# Substitutions in a nanobody modelled against a Planctomycetia 8-oxo-dGTP diphosphatase

The starting design was a 121-residue nanobody whose CDR3 loop supplied most of its contact with the target, an 8-oxo-dGTP diphosphatase from Planctomycetia. All structures and outcomes here are computed predictions, with no affinity measurements behind them.

Target sequence: MSEIKKIAIAVVEDNGRFLVGPRCSDDPLNGLNEFPGGKVEPGETVVAAAIRECNEEAGIEVRAVGFYPMTIHHYDHVSVELNFIACVPAGESELQNEFRWIERELLAEYAFPEGNAEILATLANQTTPKPLF

Starting nanobody: QVQLQESGGGLVQAGGSLRLSCAASRSLKNLLAMNWYRQPPGMQRELVATITDSGTTNYADSVKGRFTISRDRARNTVYLQMNSLKPEDTGVYYCNALLLRANRADPYHYWGQGTQVTVSS

Computed backbone of the complex, before any changes:
Amino acid sequence: MSEIKKIAIAVVEDNGRFLVGPRCSDDPLNGLNEFPGGKVEPGETVVAAAIRECNEEAGIEVRAVGFYPMTIHHYDHVSVELNFIACVPAGESELQNEFRWIERELLAEYAFPEGNAEILATLANQTTPKPLF
Amino acid sequence: QVQLQESGGGLVQAGGSLRLSCAASRSLKNLLAMNWYRQPPGMQRELVATITDSGTTNYADSVKGRFTISRDRARNTVYLQMNSLKPEDTGVYYCNALLLRANRADPYHYWGQGTQVTVSS
């Protein structure tokens, strides 16, 4: 039986710019960029996790407004489910951990993990996220 | 940087037992799974056993019922108990940690140096 690990990723947009930061992992030599995000905790929704991770990592309060397409990546006996939550700023906050705003048109010029290829294509095509309901 | 160190390999007669240990240099945040792989002489490396972060275990058919993977979280160590060993189990055994890089999709494997297991007839 394959175990599924759920990840919530906040795609925060403000005036055509997206919130992006450098990787805070053991692998700083790659110079990759990331959206805020992390593991969905037991009893937590993907929406709640995305909001929580934004505050913890980037120091910003956000409101979820929709969903971009989800992706799944398979690794032997474990699968990783990436949930991309469309968010907007919900208040005044001071960005931290080197997060900054990147214009939509410039996202392709930055290196991101390969697992983000689909979300980057989605954003480049200006696809409207599915509403929360 | 995470380092994995295997121990417990050696020479054993068929029907015997060995217990392999793999110590991680520190606690493994964002762990997806710990694995044991083996590379038999002249063959490709193959997955032998997996223990996921939640504790679920999986085994290759060739070792089911004879091998047991377990994890001691307090000691940052994973074990492979190998019973009823056969000459076909001979090879270099590698500890492997599959980590999710910092809340991202690009998991990667950390590998140990390997420990030799030789099962004589």

Numbering is sequential along each chain, rather than following an antibody scheme. CDR3 lay across the target's strands and reached the region from Pro113 to Gly115. CDR2 met target Glu3, Lys5 and His77. In CDR1, Leu32 rested on target Lys5, Val78 and Val80, and Arg26 formed a salt bridge with target Asp26. Each variant was built on the current lead, initially this design, and compared with it.

## 1. L100A

Binder Leu100, in CDR3, packed against target Ile7 and Val80. After L100A, predicted affinity was lower, and no reliable pose emerged. Alanine was probably too short to cover this hydrophobic patch.

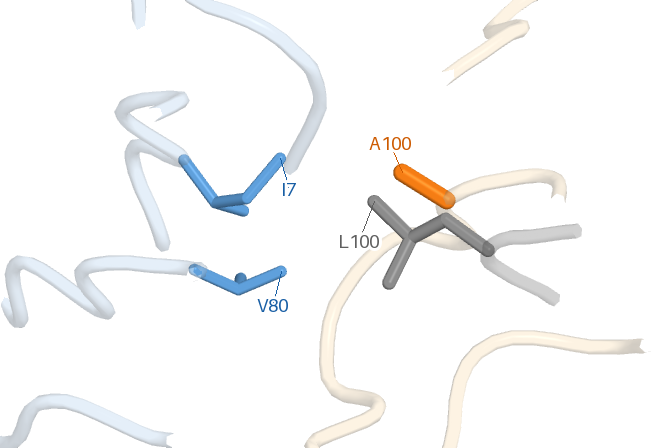
L100A beside target Ile7 and Val80, with the old side chain gray, the new one orange and target residues blue. In every panel, a dashed line is a polar contact in that particular model; the text counts only contacts that most of the models share.

## 2. N103Y

Binder Asn103, in CDR3, lay against target Gly37. Here N103Y lowered predicted binding and left the pose uncertain. An aromatic ring may have been too bulky so close to the target's backbone.

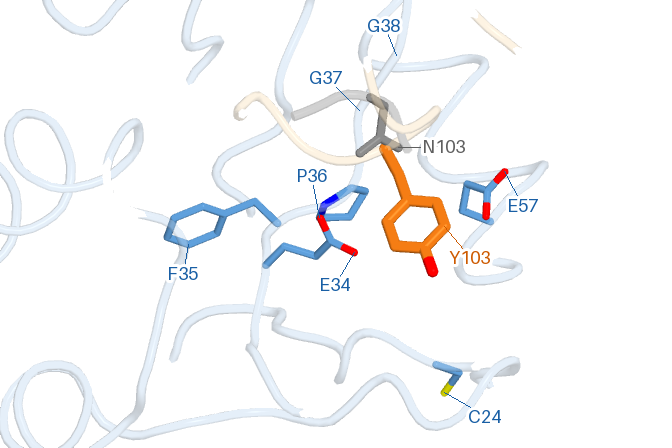
N103Y near target Glu34, Phe35, Gly37 and Gly38.

## 3. T52I

Binder Thr52, in CDR2, packed against target Glu3 and hydrogen-bonded to it. The substitution reduced computed affinity, with no dependable placement of the binder. Isoleucine retains threonine's branching but lacks its hydroxyl, suggesting that the hydrogen bond mattered.

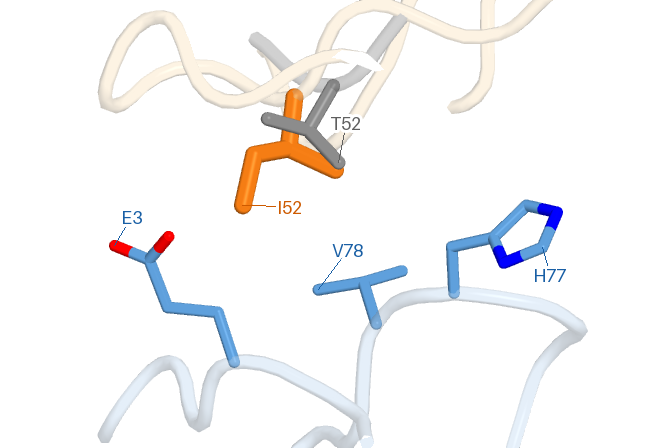
T52I with target Glu3, His77 and Val78.

## 4. A105P

Binder Ala105, in CDR3, touched target Leu82 and Gly115, and its backbone hydrogen-bonded to target Tyr75. The model indicated that A105P weakened the interface, and it gave no clear pose. Proline restricts the backbone and removes its amide hydrogen, either of which could have disturbed the loop.

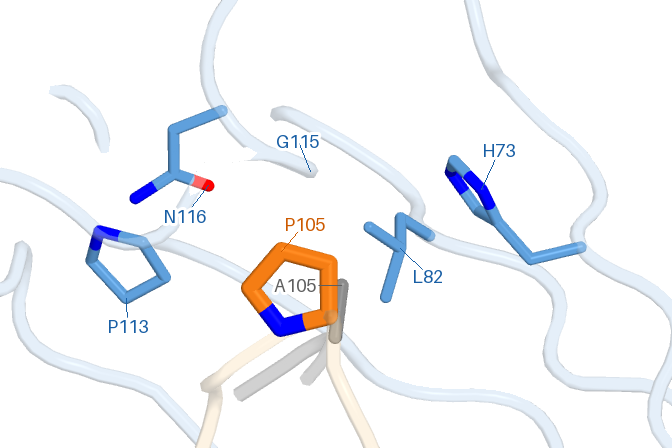
A105P near target Leu82, Pro113 and Gly115.

## 5. D106N

Binder Asp106, in CDR3, rested on target Pro113 and Glu114 and hydrogen-bonded to the backbone of Glu114 and Gly115. Predicted binding moved downward after D106N, and the pose was unresolved. A neutral amide may suit these backbone groups, at the start of a helix, less well than a carboxylate.

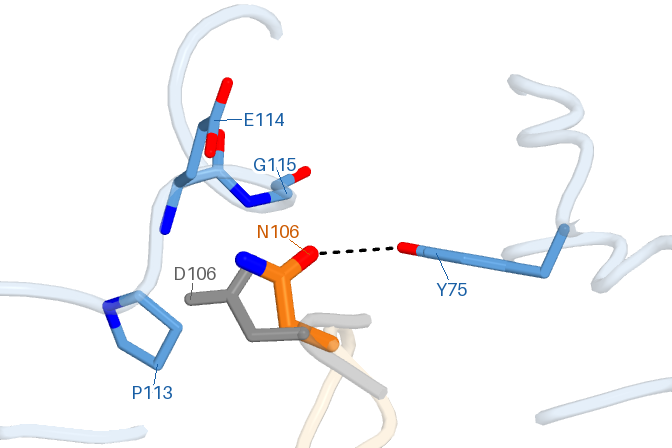
D106N with target Pro113, Glu114 and Gly115.

## 6. L31W + D106T

Binder Leu31, in CDR1, had no stable target contact, while Asp106 held the backbone of target Glu114 and Gly115. After both substitutions, predicted affinity was about the same, and the lead was retained.

The pose shifted. Trp31 grazed target Lys39, while Thr106 hydrogen-bonded to target Glu34 and touched Pro113. Binder Asp53 gained a salt bridge to target Lys39, but binder Leu32 and Leu100 left target Val80. The new contacts may have offset the losses.

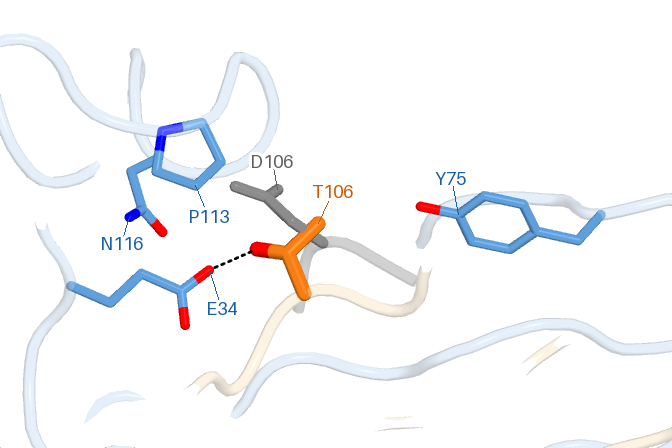
D106T near target Glu34 and Pro113, with the old binder overlaid on the new pose.

## 7. L31K

Binder Leu31 had no consistent partner on the target. Here L31K lowered predicted binding, and no trustworthy pose was found. The contacts did not explain this result.

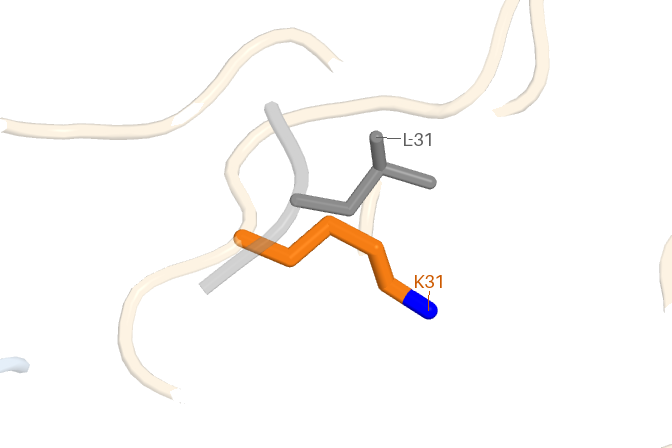
L31K, with no target residue close enough to be drawn.

## 8. P107V

Binder Pro107, in CDR3, packed against target Tyr75. The substitution raised computed affinity, and this variant became the lead.

Val107 kept the Tyr75 contact. Binder Arg101 left target Arg23 and its salt bridge with Asp27 for target Leu29, while binder Arg104 reached target Ile7 and Gly38. Removing the proline ring probably let the loop settle differently, relieving the repulsion between Arg101 and Arg23.

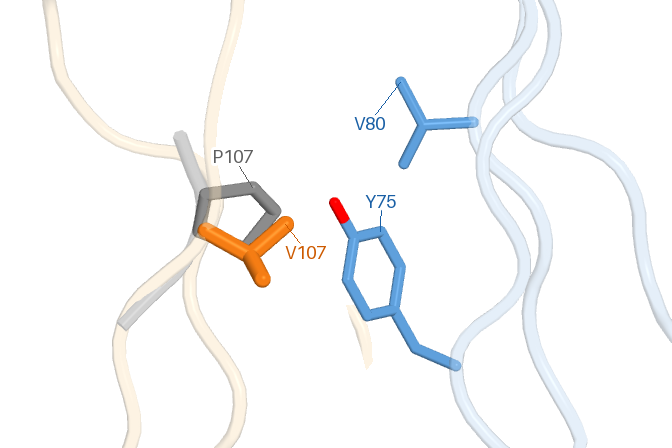
P107V with target Tyr75 and Val80.

## 9. T52G + N103A

Binder Thr52 hydrogen-bonded to target Glu3 and touched Val78, while binder Asn103 now lay against target Glu34 and bonded to it through the backbone. The model indicated a much weaker interface, without a reliable pose. Trimming both polar side chains probably removed support from two loops, though their shares could not be separated.

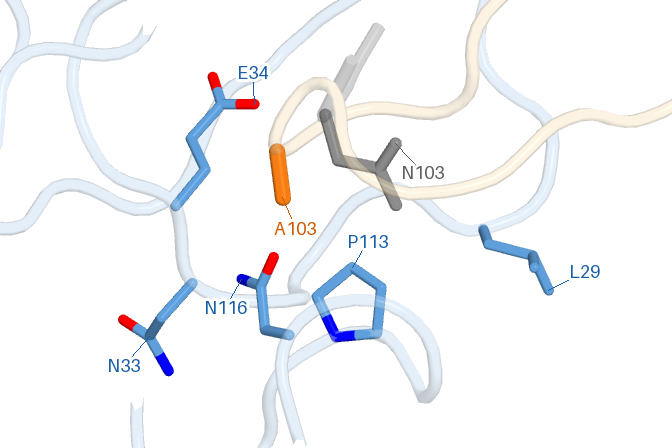
N103A near target Leu29, Glu34 and Pro113.

## 10. L100A + A102G

Binder Leu100 covered target Ile7 and Val80, and the backbone of Ala102, also in CDR3, hydrogen-bonded to target Asp27. Predicted binding moved sharply downward, and the pose was indeterminate. L100A had already been unfavorable alone, so lost hydrophobic packing was a plausible cause; the glycine's contribution was unknown.

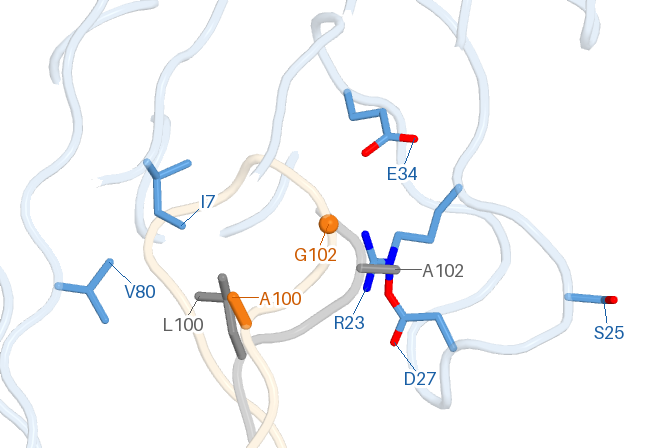
L100A + A102G with target Ile7, Asp27 and Val80.

## 11. R101L + R104G

In CDR3, binder Arg101 touched target Leu29. Binder Arg104 packed against target Ile7, Gly37 and Gly38, hydrogen-bonded to the Gly37 backbone and formed a salt bridge with Glu57. After the paired substitutions, predicted affinity was higher, and both were carried forward.

Leu101 packed against target Asp27 and Leu29, while Gly104 only brushed target Ile7, Val80 and Leu82. Binder Ala102 and Asn103 gained contact with target Pro113 and Gly37, respectively. Leucine may have suited its nonpolar neighbor while glycine made room for the loop, but neither was tested alone.

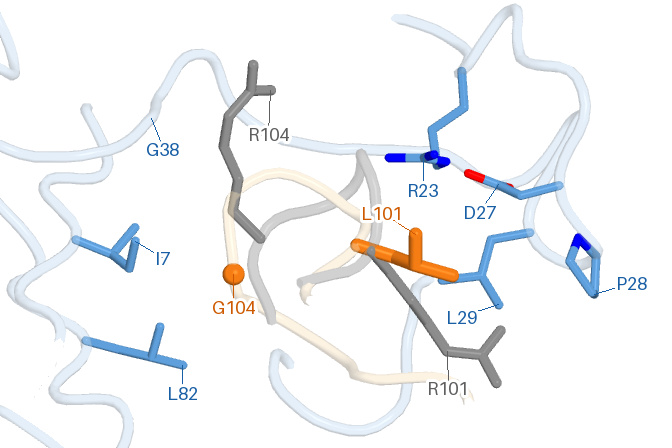
R101L + R104G with target Ile7, Asp27, Leu29 and Leu82.

## 12. A105S

Binder Ala105 touched target Pro113 and Gly115, sharing a backbone hydrogen bond with the latter. Here A105S kept predicted binding roughly steady and was not adopted. Ser105 hydrogen-bonded to target Asn116, while binder Ala102 lost target Pro113. The small polar side chain apparently exchanged contacts without a net gain.

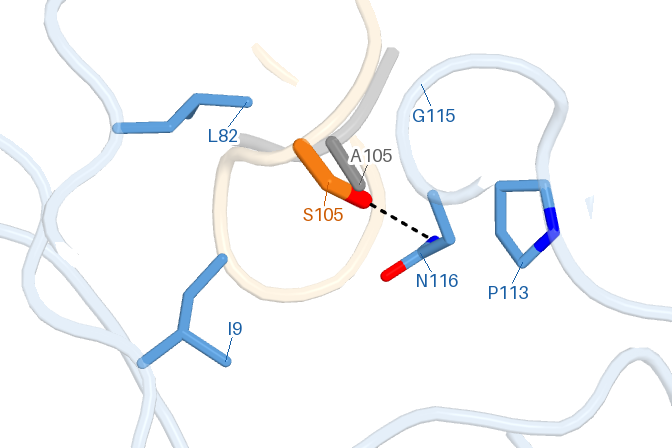
A105S near target Pro113, Gly115 and Asn116.

## 13. L32T + G104N

Binder Leu32 packed against target Lys5, Val78 and Val80, and binder Gly104 lightly touched target Ile7, Val80 and Leu82. The pair greatly reduced computed affinity.

Thr32 no longer reached Val80. Asn104 lay against target Pro113, Gly115 and Asn116, hydrogen-bonding to the last, while binder Ala102 and Ala105 lost Pro113. Poorer hydrophobic coverage, a displaced CDR3 or both may have been responsible.

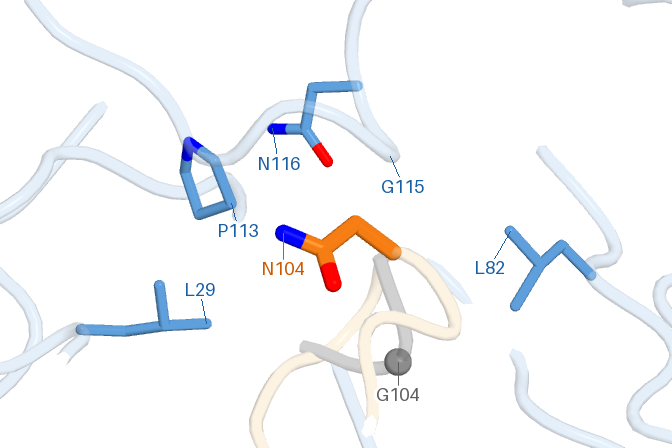
G104N near target Pro113, Gly115 and Asn116, with the old binder overlaid on the new pose.

## 14. N58Y + A102G

Binder Asn58, in CDR2, touched target His77, and binder Ala102 rested on target Arg23 and Pro113. The model indicated that the pair strengthened the interface, and this variant became the lead.

Tyr58 kept His77 and added a hydrogen bond to the backbone of target Met1. Gly102 skimmed target Arg23, Leu29 and Glu34, while binder Leu100 gained target Lys39 and binder Asn103 gained target Ile9. Tyrosine's reach and glycine's flexibility could each have helped.

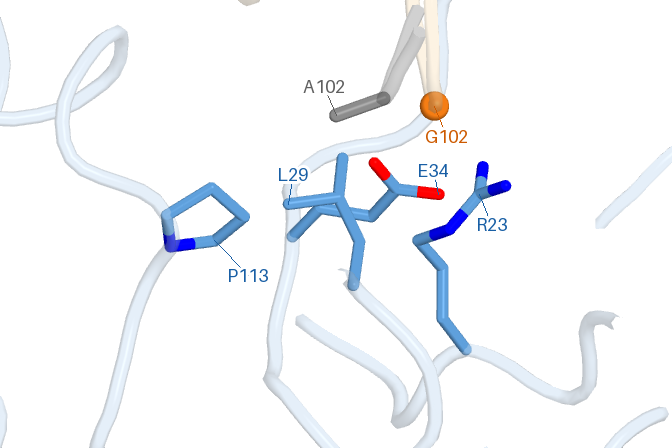
A102G with target Arg23, Leu29, Glu34 and Pro113.

## 15. G104Y + A105M

Binder Gly104 sat loosely over target Ile7, Val80 and Leu82, and binder Ala105 touched target Leu82 and Gly115. Predicted binding moved steeply downward with the two substitutions.

Tyr104 packed against target Ile7 and Gly37 through Lys39, and Met105 extended to target Ile9, Phe84 and Asn116. However, binder Asn103 lost its backbone hydrogen bond with target Gly38, and binder Leu100 lost Lys39. The added bulk probably pushed neighboring residues out of place.

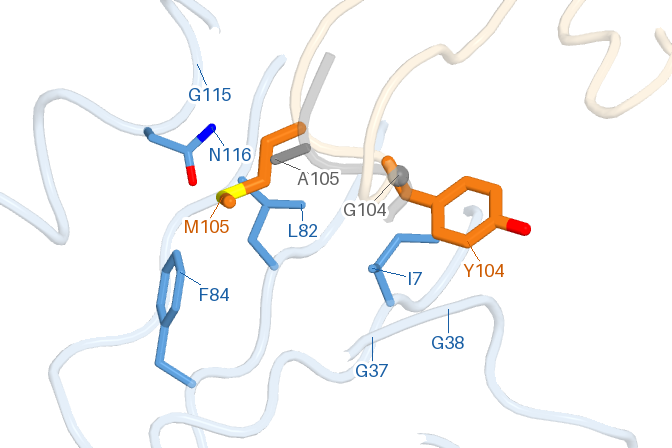
G104Y + A105M with target Ile7, Gly38, Leu82 and Phe84.

## 16. T52F + D106R

Binder Thr52 hydrogen-bonded to target Glu3, and binder Asp106 to the backbone of target Glu114 and Gly115. After these substitutions, predicted affinity was far lower.

Phe52 packed against target Glu3 and His77, and Arg106 formed a salt bridge with Glu114. The original hydrogen bonds at both positions disappeared, as did that from binder Tyr58 to target Met1. The salt bridge apparently could not compensate.

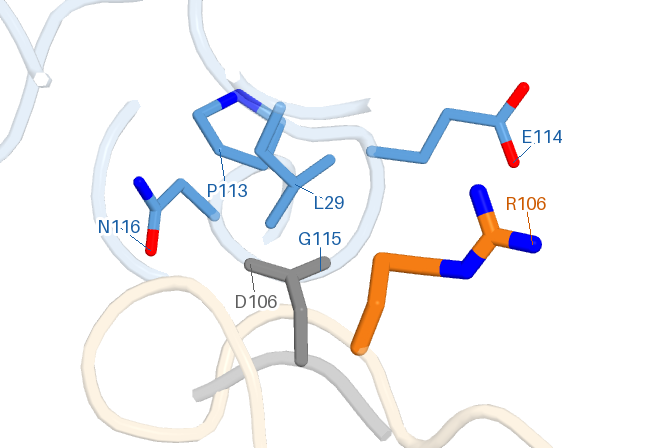
D106R near target Leu29, Pro113, Glu114 and Gly115.

## 17. L32W

Binder Leu32 rested on target Lys5, Val78 and Val80. Here L32W lowered predicted binding substantially.

Trp32 kept Lys5 and Val78 but, like threonine earlier, missed Val80. Binder Asn30 and Leu100 lost target Lys39, and binder Leu98 lost target Tyr75. This site seemed to depend on leucine's size and shape as well as its hydrophobicity.

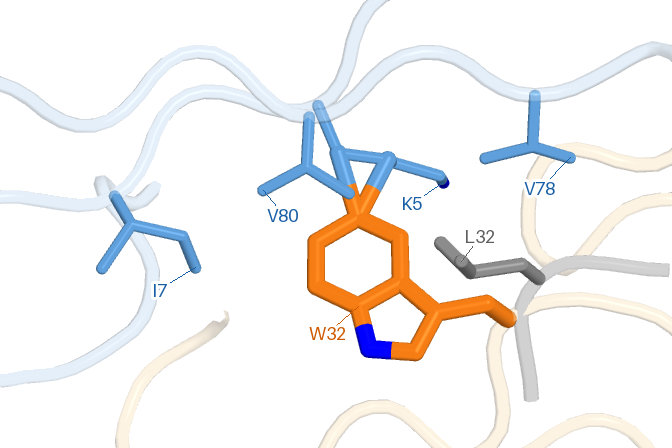
L32W with target Lys5, Val78 and Val80.

## 18. K29S + Y108R

Binder Lys29, in CDR1, made no lasting target contact, while Tyr108, in CDR3, packed against target Pro28 and Leu29. The pair left computed affinity essentially unchanged and was not kept.

The backbone of Ser29 hydrogen-bonded to target Lys39, binder Asn30 lost its bond to that residue, and Arg108 found no stable partner. The tyrosine's packing may have been dispensable, or its loss offset by the other substitution.

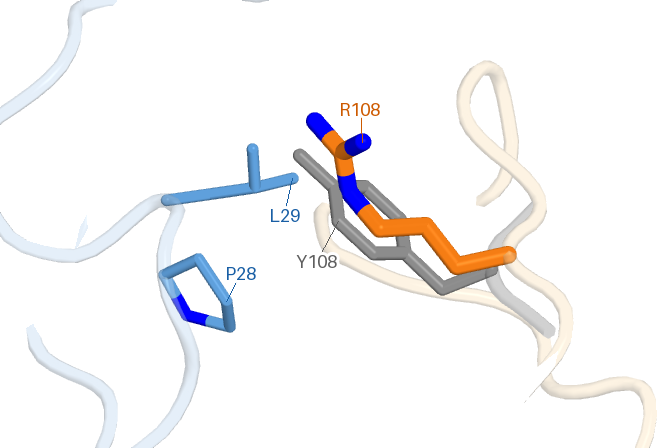
Y108R beside target Pro28 and Leu29.

## Final design and the target's preferences

The best design was variant 14, carrying N58Y + R101L + A102G + R104G + P107V. Its predicted binding was far better than that of the starting design, and its interface was modelled with confidence.

Final nanobody: QVQLQESGGGLVQAGGSLRLSCAASRSLKNLLAMNWYRQPPGMQRELVATITDSGTTYYADSVKGRFTISRDRARNTVYLQMNSLKPEDTGVYYCNALLLLGNGADVYHYWGQGTQVTVSS

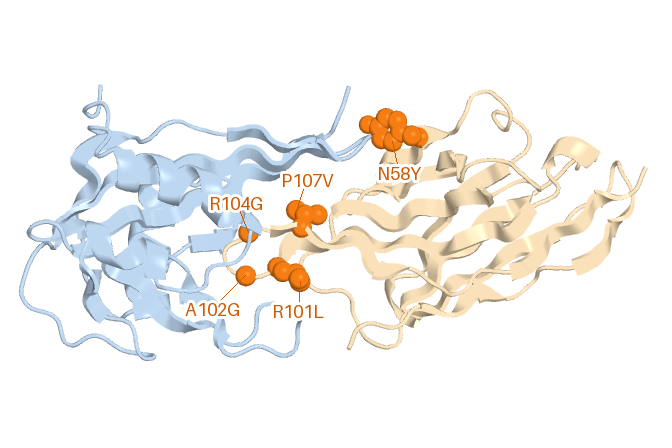
The final complex, with the target pale blue, the binder pale orange and side chains that differ from the start as orange spheres.

The predictions favored leucine at binder positions 32 and 100, covering target Ile7, Val78 and Val80. They also favored compact polar residues: Thr52 at target Glu3, Asn103 along Glu34 to Gly38, and Asp106 at the backbone of Glu114 and Gly115. Threonine at 106 was tolerated only alongside L31W, in a shifted pose.

Valine was preferred to proline at 107, against target Tyr75, and position 105 accepted a small alanine or serine. Leu101 with Gly104, and Tyr58 with Gly102, were favored as pairs, without evidence for individual credit.

The modelled results argued against shortening Leu100, resizing Leu32, removing the Thr52 hydroxyl, or placing lysine at 31, tyrosine at 103, proline at 105 or asparagine at 106. Enlarging positions 104 and 105 together was also disfavored, despite the extra packing it produced.